The target is an EfeO-type cupredoxin-like domain-containing protein from Alphaproteobacteria.

Target sequence: MGWSRIRILAVCGAAAAQLIASGPVEAKDEQIFQLNIKGNGVPSHQRTIRVTRGDAASIEAQADRPIVLHVHGLKIELEVKPGVPTRVRIPTRATGRFRVELHERGAAAKADHHGAPLAFVEIMPK

Starting nanobody, numbered sequentially rather than by an antibody scheme: EVQLVESGGGLVQAGGSLRLSCVASGISFLSPTMAWYRQPPGNERDWVATIYGDYTYYADSVKGRFTVSRDNAKNTLYLQMNSLEPEDTATYYCWDFTRNIWGQGTLVTVSS

Computed backbone of the complex, before any changes:
Amino acid sequence: MGWSRIRILAVCGAAAAQLIASGPVEAKDEQIFQLNIKGNGVPSHQRTIRVTRGDAASIEAQADRPIVLHVHGLKIELEVKPGVPTRVRIPTRATGRFRVELHERGAAAKADHHGAPLAFVEIMPK
Amino acid sequence: EVQLVESGGGLVQAGGSLRLSCVASGISFLSPTMAWYRQPPGNERDWVATIYGDYTYYADSVKGRFTVSRDNAKNTLYLQMNSLEPEDTATYYCWDFTRNIWGQGTLVTVSS
Repeated sequence: MGWSRIRILAVCGAAAAQLIASGPVEAKDEQIFQLNIKGNGVPSHQRTIRVTRGDAASIEAQADRPIVLHVHGLKIELEVKPGVPTRVRIPTRATGRFRVELHERGAAAKADHHGAPLAFVEIMPK
Repeated sequence: EVQLVESGGGLVQAGGSLRLSCVASGISFLSPTMAWYRQPPGNERDWVATIYGDYTYYADSVKGRFTVSRDNAKNTLYLQMNSLEPEDTATYYCWDFTRNIWGQGTLVTVSS
């Protein structure tokens, strides 16, 4: 078990890249995906939420103004108050690629601002 | 360059009050959405309060004890903290949500 290679292992101590689980403190293995909504977009690294079917996952959204977040096909409709982190669970039983759309409250909700979706939820088969 | 600087932290006995200030420089006005967060020792940052225009929002743990306000003429965000408890001990941060800029923090210690 020479460390010189261990280099490697810590990687393994067990093979193991350990295991530690991915263990985020989120306990229970729930994955929480941030969506920081400014204007009609999110940072590029937040544009695809990828989870495996059956996993526990949630979206935590924040916005710069009052909005409603809609994920087509997953029956998610979440009211987000400005600057208030708001969480909703992602149903992960069905696989697929689901559009995340941003709707403003009030008259603007009918405005034609659908260009590209805000993000996507991709639920992958095991 | 835009900077946020918090001040007003310190040591206070439980039941006491403090008022925190966050002064912005390098910009003509604060963003419409400004927030306070706090980081208790050894923990992650937690949301405390947000102001959006004339609307204010609070975490349940501080509702009724803390008040967020702003003075746009002075580019300053405030947090009035009353009825402080030891659990409020944390470094408090000002956040400009739209610009994604954080201040450096001000330490509040509440002793029993």

All the structures and binding effects described here are computed predictions, not measurements.

The first trial makes the mutation Tyr57Ser in the binder's CDR2, and the variant is predicted to bind more weakly than the starting design. Serine keeps a hydroxyl but gives up the aromatic ring. Neither design can be placed reliably on the target, so the loss cannot be traced to a contact. The starting design remains the current lead.

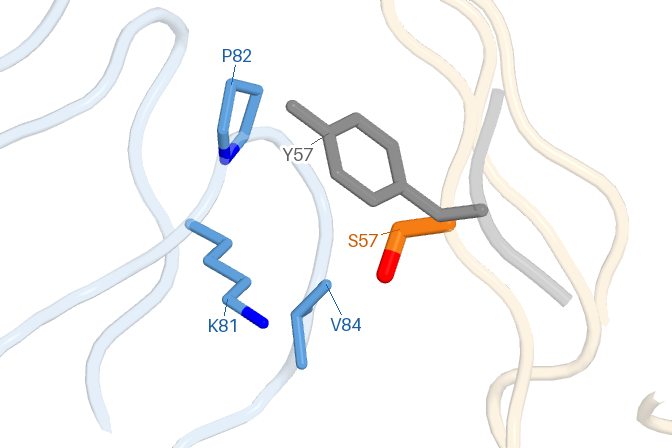
Tyr57Ser near target Lys81, Pro82 and Val84, with the old side chain in gray, the new one in orange and target residues in blue. Each close-up shows one of several predicted models, with close polar atoms joined by dashes; only those that persist from model to model count as bonds in the text.

Trial 2 tests Phe97Tyr in CDR3, and predicted binding is weaker than for the current lead. The mutation adds a hydroxyl to the tip of a nonpolar ring. Burying such a group without a hydrogen-bond partner is generally costly, but with both binding geometries uncertain, that is only a possible explanation.

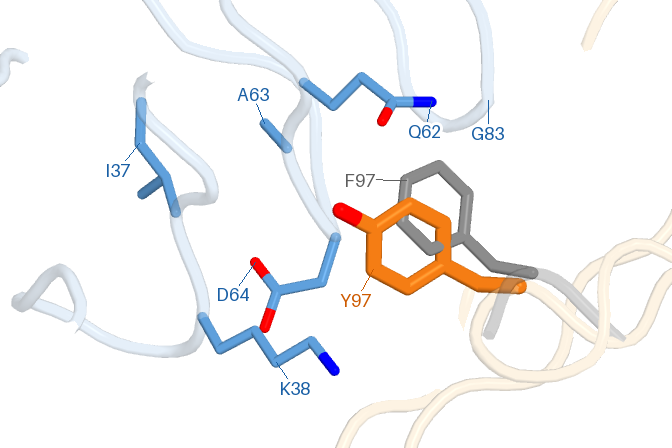
Phe97Tyr with target Ile37, Lys38, Gln62, Ala63, Asp64 and Gly83.

With Tyr52Arg in CDR2, the binder of trial 3 is expected to bind more weakly. A flat aromatic side chain becomes long, flexible and positively charged. There is no dependable model of either complex to show which of those differences matters.

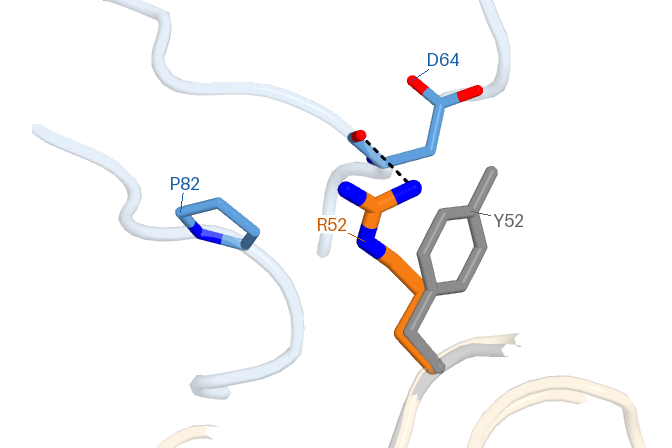
Tyr52Arg beside target Asp64 and Pro82.

Trial 4 pairs Tyr52Asn with Tyr57Phe, and together they weaken predicted binding. Binder position 52 trades its ring for a short amide, while position 57 keeps its ring and loses the hydroxyl. The binder's placement stays unresolved, and the effects of the two mutations cannot be separated.

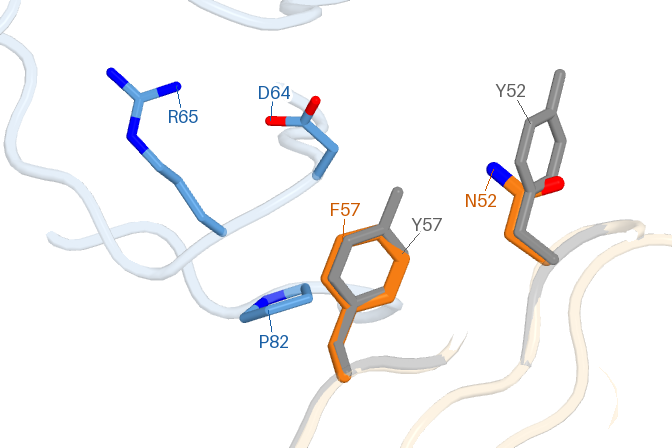
Tyr52Asn and Tyr57Phe with target Asp64, Arg65 and Pro82.

In trial 5, Tyr57Val gives a binder predicted to bind more weakly than the current lead. In this background a small hydrophobic residue fails to replace tyrosine, just as the small polar serine does. The models are too uncertain to say why.

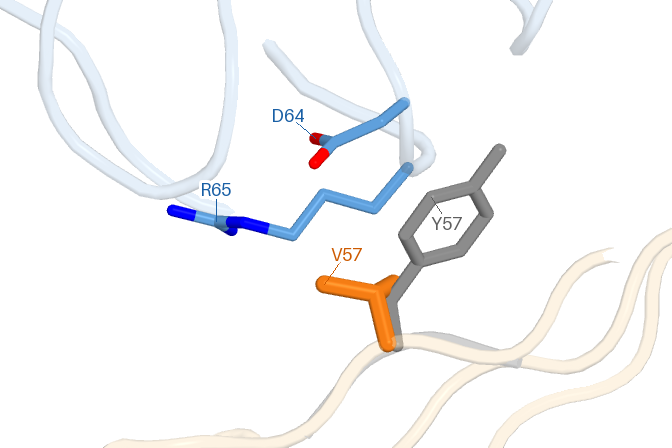
Tyr57Val with target Asp64 and Arg65.

Trial 6 combines Tyr52Arg and Phe97Tyr, and the computed binding is weaker. Each mutation is unfavorable alone, and joining them neither reverses the loss nor settles the binder on the target.

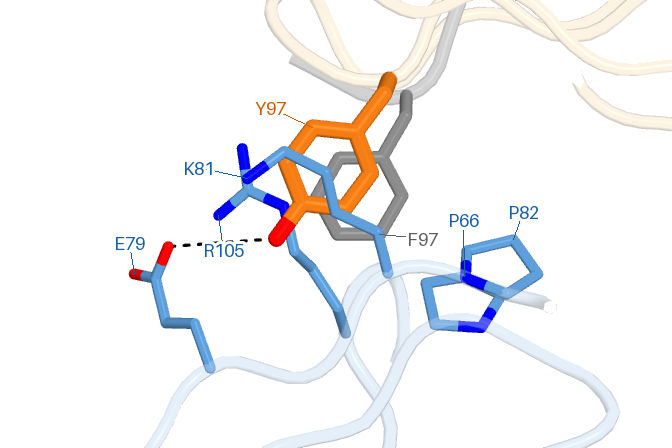
Phe97Tyr with target Pro66, Glu79, Lys81, Pro82 and Arg105.

Tyr57Lys and Phe97Tyr come together in trial 7, whose variant is predicted to bind more weakly. CDR2 gains a positive charge and CDR3 a hydroxyl, with no trustworthy contacts to interpret. Since Phe97Tyr is unfavorable by itself, the result says little about the lysine.

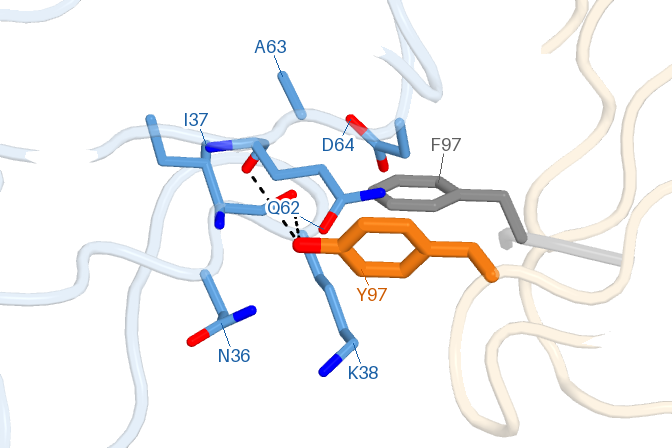
Phe97Tyr among target Asn36, Ile37, Lys38, Gln62, Ala63 and Asp64.

Trial 8 introduces Tyr52Phe and Phe97Trp, and the prediction is weaker binding. Both binder positions stay aromatic, one losing a hydroxyl and the other gaining a larger ring system. The complex remains poorly defined, so neither mutation can be singled out. The starting design is still the current lead.

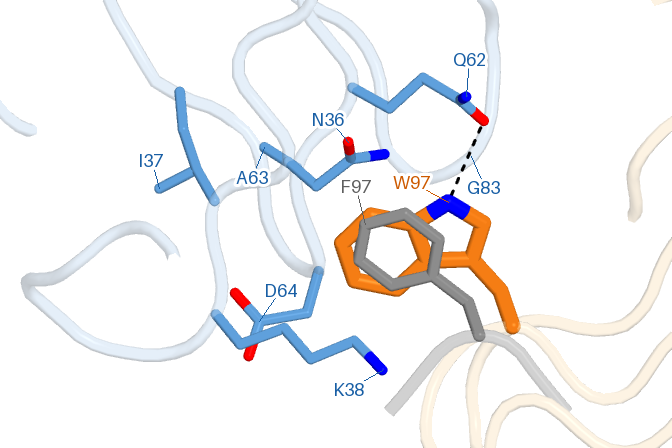
Phe97Trp with target Asn36 to Lys38, Gln62 to Asp64, and Gly83.

Trial 9 makes Tyr55Glu in CDR2, and the variant is predicted to bind more tightly. The binder now takes a well-defined position, in which its Glu55 forms a salt bridge with target Arg105. A carboxylate complements arginine's positive guanidinium group in both charge and hydrogen bonding, whereas tyrosine is neutral. This pairing plausibly helps anchor the loop. The variant becomes the current lead, and Glu55 is carried forward.

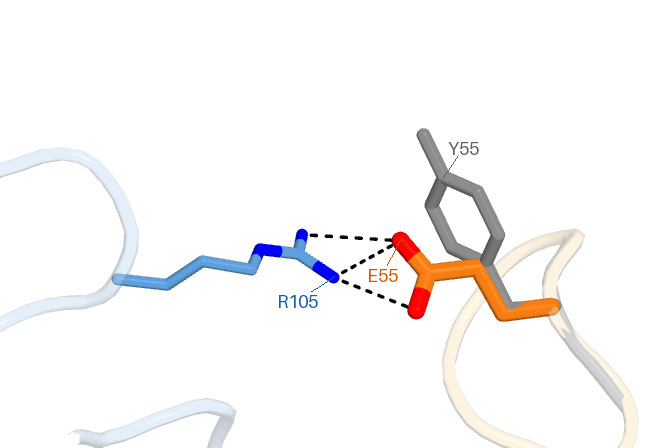
Tyr55Glu beside target Arg105.

Tyr57Asn, the mutation of trial 10, tightens predicted binding. In the current lead, binder Tyr57 lies against target Lys81, Pro82 and Val84. The shorter asparagine keeps only the Val84 contact, but the binder shifts, and its Glu55 comes to rest against target Pro82. Removing the ring may let the loop as a whole sit better.

Smaller size need not be the whole explanation, because serine and valine at this position both weaken predicted binding. Those variants lack Glu55, however, so the difference could lie in either the side chain or its background. Asn57 joins the current lead.

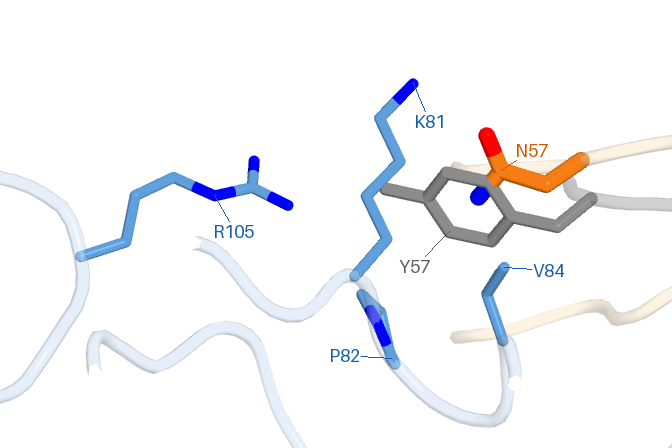
Tyr57Asn with target Lys81, Pro82, Val84 and Arg105.

In trial 11, Thr98Trp in CDR3 leaves predicted binding about the same. Binder Thr98 only grazes target Lys38 and Asp64. With tryptophan the binder shifts, the new residue lies against target Lys38, Gly39 and Asp64, and its backbone hydrogen-bonds to Lys38. The contacts do not explain why this broader coverage brings no gain. The current lead keeps Thr98.

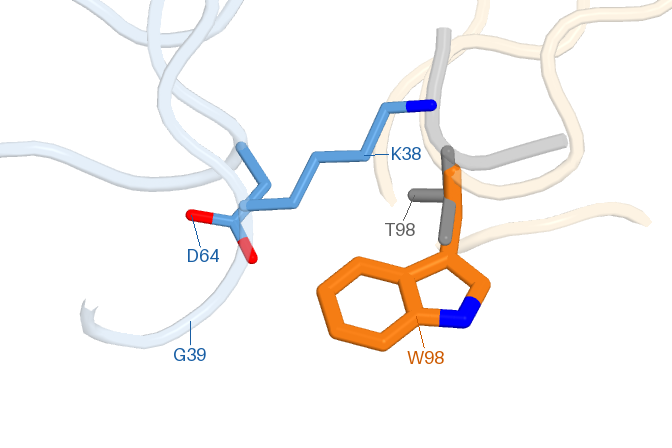
Thr98Trp with target Lys38, Gly39 and Asp64.

Trial 12 tests Thr50Phe in CDR2, and the binder is predicted to bind far more weakly. Binder Thr50 sits against target Gly83 and hydrogen-bonds to its backbone, whereas the phenylalanine variant has no reliable placement. Glycine has no side chain, so a partner can approach its main chain closely. A bulky ring probably cannot fit where the two proteins come so near, and the mutation is dropped.

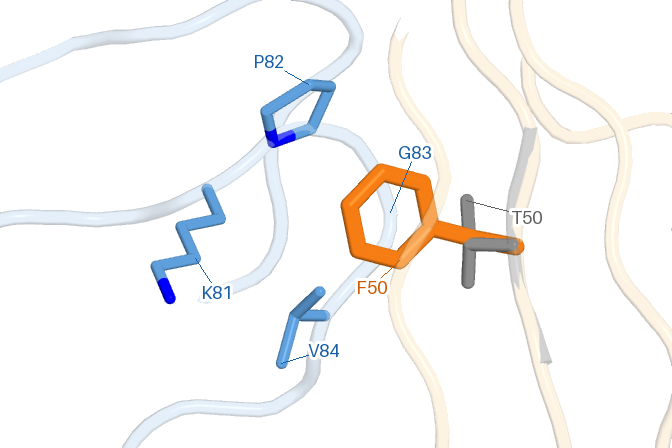
Thr50Phe with target Lys81, Pro82, Gly83 and Val84.

With Thr33Ser in CDR1, trial 13 produces a large drop in predicted binding. Binder Thr33 hydrogen-bonds to the backbone of target Asp64 and touches target Pro82. Serine still has a hydroxyl, yet the modelled complex loses its definition. The missing methyl group may supply nonpolar contact with the proline, or its branching may hold the hydroxyl in a useful orientation. Even a conservative mutation can be costly, and Thr33 stays.

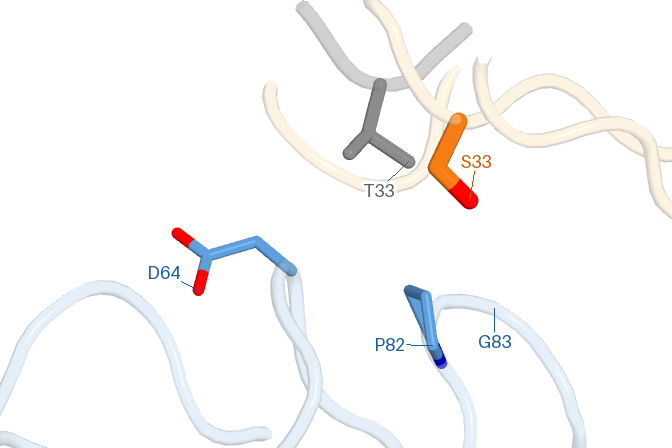
Thr33Ser with target Asp64, Pro82 and Gly83.

Trial 14 makes Phe97Trp alone, and the variant is expected to bind much more weakly. In the current lead, binder Phe97 nestles against target Lys38, Gln62, Ala63 and Asp64. Although most of these are polar, their carbon atoms and backbone can offer a surface to a ring. With tryptophan, no convincing binding arrangement remains. Since tyrosine is also unfavorable in the starting background, the site appears to suit a plain phenyl ring with nothing added. Phe97 is retained.

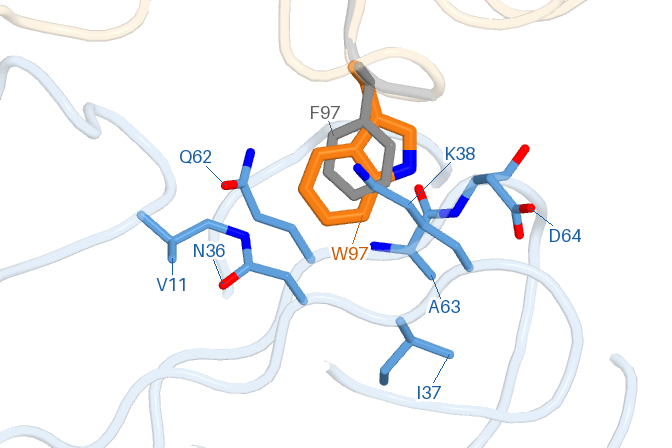
Phe97Trp with target Val11, Asn36 to Lys38, and Gln62 to Asp64.

Tyr52Pro follows in trial 15, and predicted binding is far weaker. Binder Tyr52 rests on target Arg65, Pro66 and Pro82, good partners for an aromatic face. The proline variant cannot be positioned with confidence. Proline removes that broad face, restricts the backbone and lacks an amide hydrogen, so lost contact and a distorted CDR2 are both reasonable explanations. The current lead is unchanged.

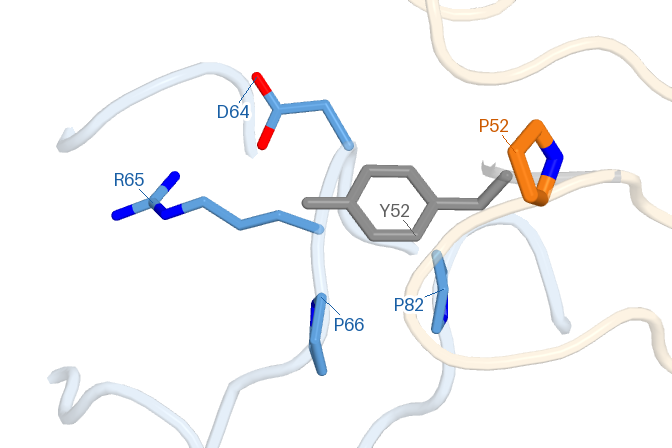
Tyr52Pro with target Asp64, Arg65, Pro66 and Pro82.

Trial 16 combines Tyr52Trp in CDR2 with Asn100Ser in CDR3, giving a binder predicted to bind more tightly. Binder Trp52 meets the same target residues as the tyrosine, Arg65, Pro66 and Pro82, with a larger aromatic surface. Binder Ser100 hydrogen-bonds to target Lys38, which the asparagine hardly reaches. The binder also shifts, bringing its Phe97 against target Gly83.

The larger ring, the new hydrogen bond or the repositioning could each contribute, and no variant separates the two mutations. Both are carried into the current lead.

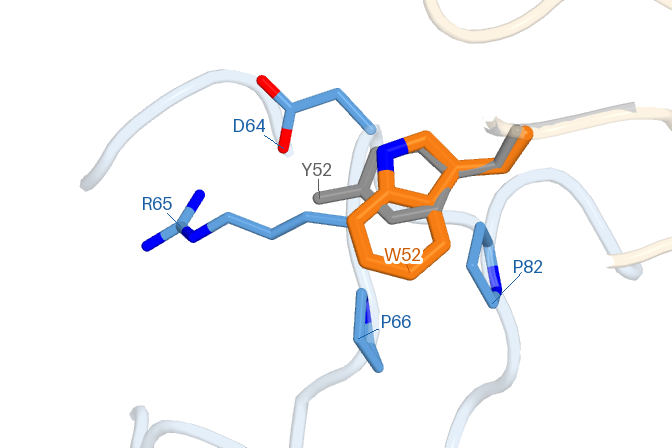
Tyr52Trp with target Asp64, Arg65, Pro66 and Pro82.

In trial 17, Thr50Ala makes the computed binding tighter. Alanine gives up threonine's hydrogen bond to the backbone of target Gly83 but stays in contact with that residue. The binder's framework Trp47 now hydrogen-bonds to the Gly83 backbone instead. Binder Thr33 also gains close contact with target Asp64 and Pro82, while binder Phe97 loses touch with Gly83.

Taken with the phenylalanine result, this suggests that small size matters more at binder position 50 than a hydroxyl does. A hydrogen bond may be expendable when a neighbor can take over its role. This variant becomes the current lead.

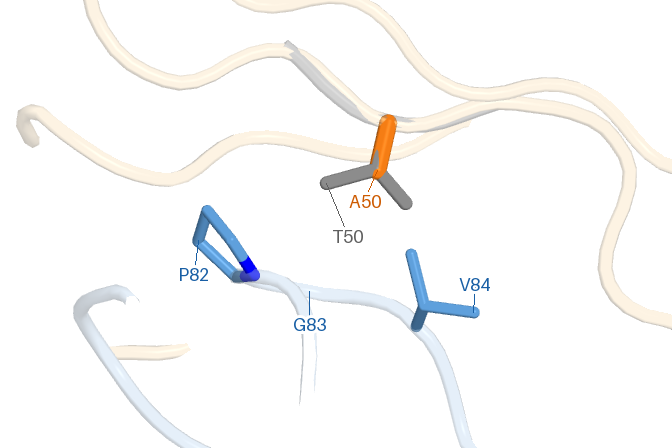
Thr50Ala with target Pro82, Gly83 and Val84.

Trial 18 tests Thr98Trp in this new background, and the variant is predicted to bind about as tightly as the current lead. Binder residue 98 already hydrogen-bonds to target Lys38 through its backbone, and tryptophan keeps that bond while leaning on target Lys38 and Asp64. Elsewhere, binder Trp52 gains a hydrogen bond to the backbone of target Asp64, but the backbone of binder Phe97 loses its bond to Lys38. These changes may offset one another. Thr98 stays.

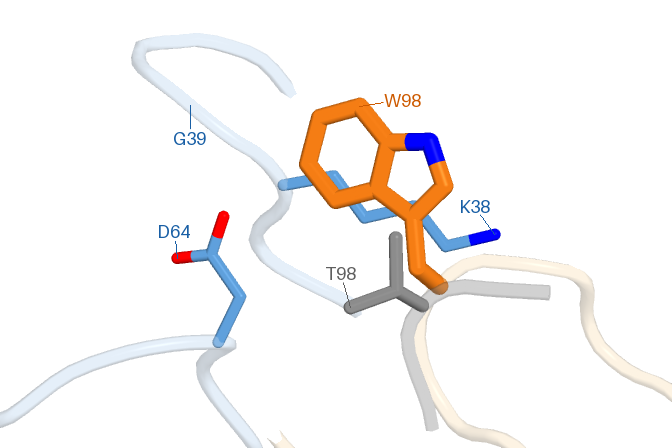
Thr98Trp alongside target Lys38, Gly39 and Asp64.

Trial 19 introduces Ala50Met, and the variant is predicted to bind far more weakly. Binder Ala50 fits against target Gly83, but with methionine the binder's position becomes uncertain. A flexible long side chain thus fares badly here, as the rigid phenylalanine does, which supports the inference that space is limited. Ala50 is kept.

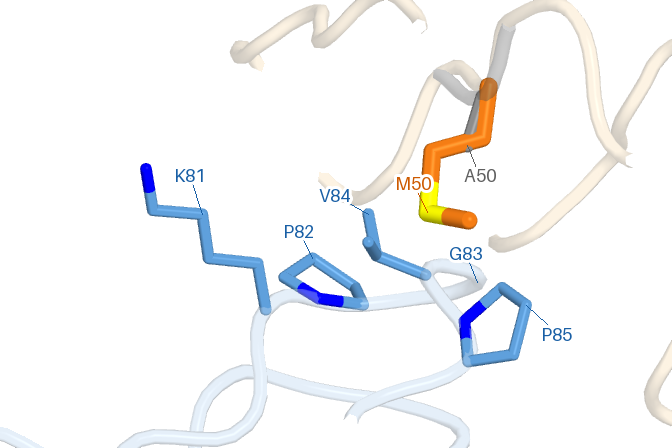
Ala50Met with target Lys81, Pro82, Gly83, Val84 and Pro85.

The best design overall is that of trial 17, which carries Thr50Ala, Tyr52Trp, Tyr55Glu, Tyr57Asn and Asn100Ser. It is predicted to bind far more tightly than the starting design, with a confidently modelled interface.

Final sequence: EVQLVESGGGLVQAGGSLRLSCVASGISFLSPTMAWYRQPPGNERDWVAAIWGDETNYADSVKGRFTVSRDNAKNTLYLQMNSLEPEDTATYYCWDFTRSIWGQGTLVTVSS

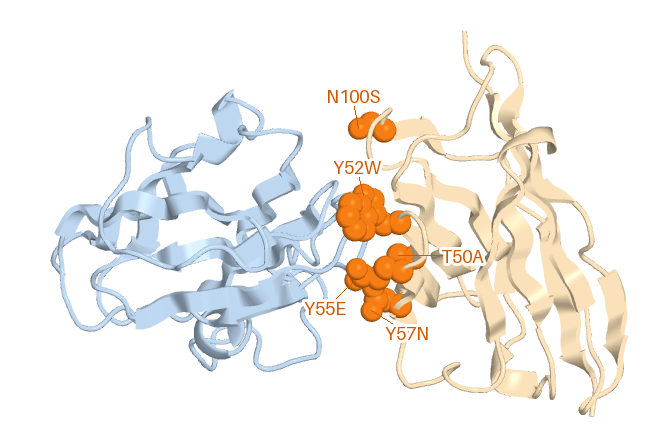
The whole final complex, with the target in pale blue, the binder in pale orange and the side chains that differ from the start as orange spheres.

Against this target, the predictions favor a binder whose CDR2 fits closely around the target loop from Lys81 to Pro85. Binder position 50 does best with a small side chain, alanine, opposite target Gly83. Position 52 favors a broad aromatic face against target Arg65, Pro66 and Pro82, although tryptophan's advantage is seen only together with Ser100. Position 55 favors glutamate, paired with target Arg105, and in that setting position 57 favors asparagine beside target Lys81 and Val84.

Around target Lys38 and Asp64, the predictions favor keeping binder Thr33, with both its hydroxyl and its methyl group, and binder Phe97, which spans target Asn36 to Lys38 and Gln62 to Asp64. Target Lys38 takes hydrogen bonds with binder Ser100 and the backbone of binder residues 97 and 98, and enlarging residue 98 to tryptophan brings no predicted benefit. The binder's framework also takes part, though no trial varies it: Trp47 meets target Gly83, Val84 and Pro85, Tyr37 hydrogen-bonds to target Gln62, and Arg45 and Trp102 lie against target Trp3.

The binder changes that the predictions most clearly disfavor are bulk at position 50, proline at 52, serine at 33 and tryptophan at 97. Arginine at 52, serine or valine at 57 and tyrosine at 97 are also unfavorable, though they are tested only in the starting background.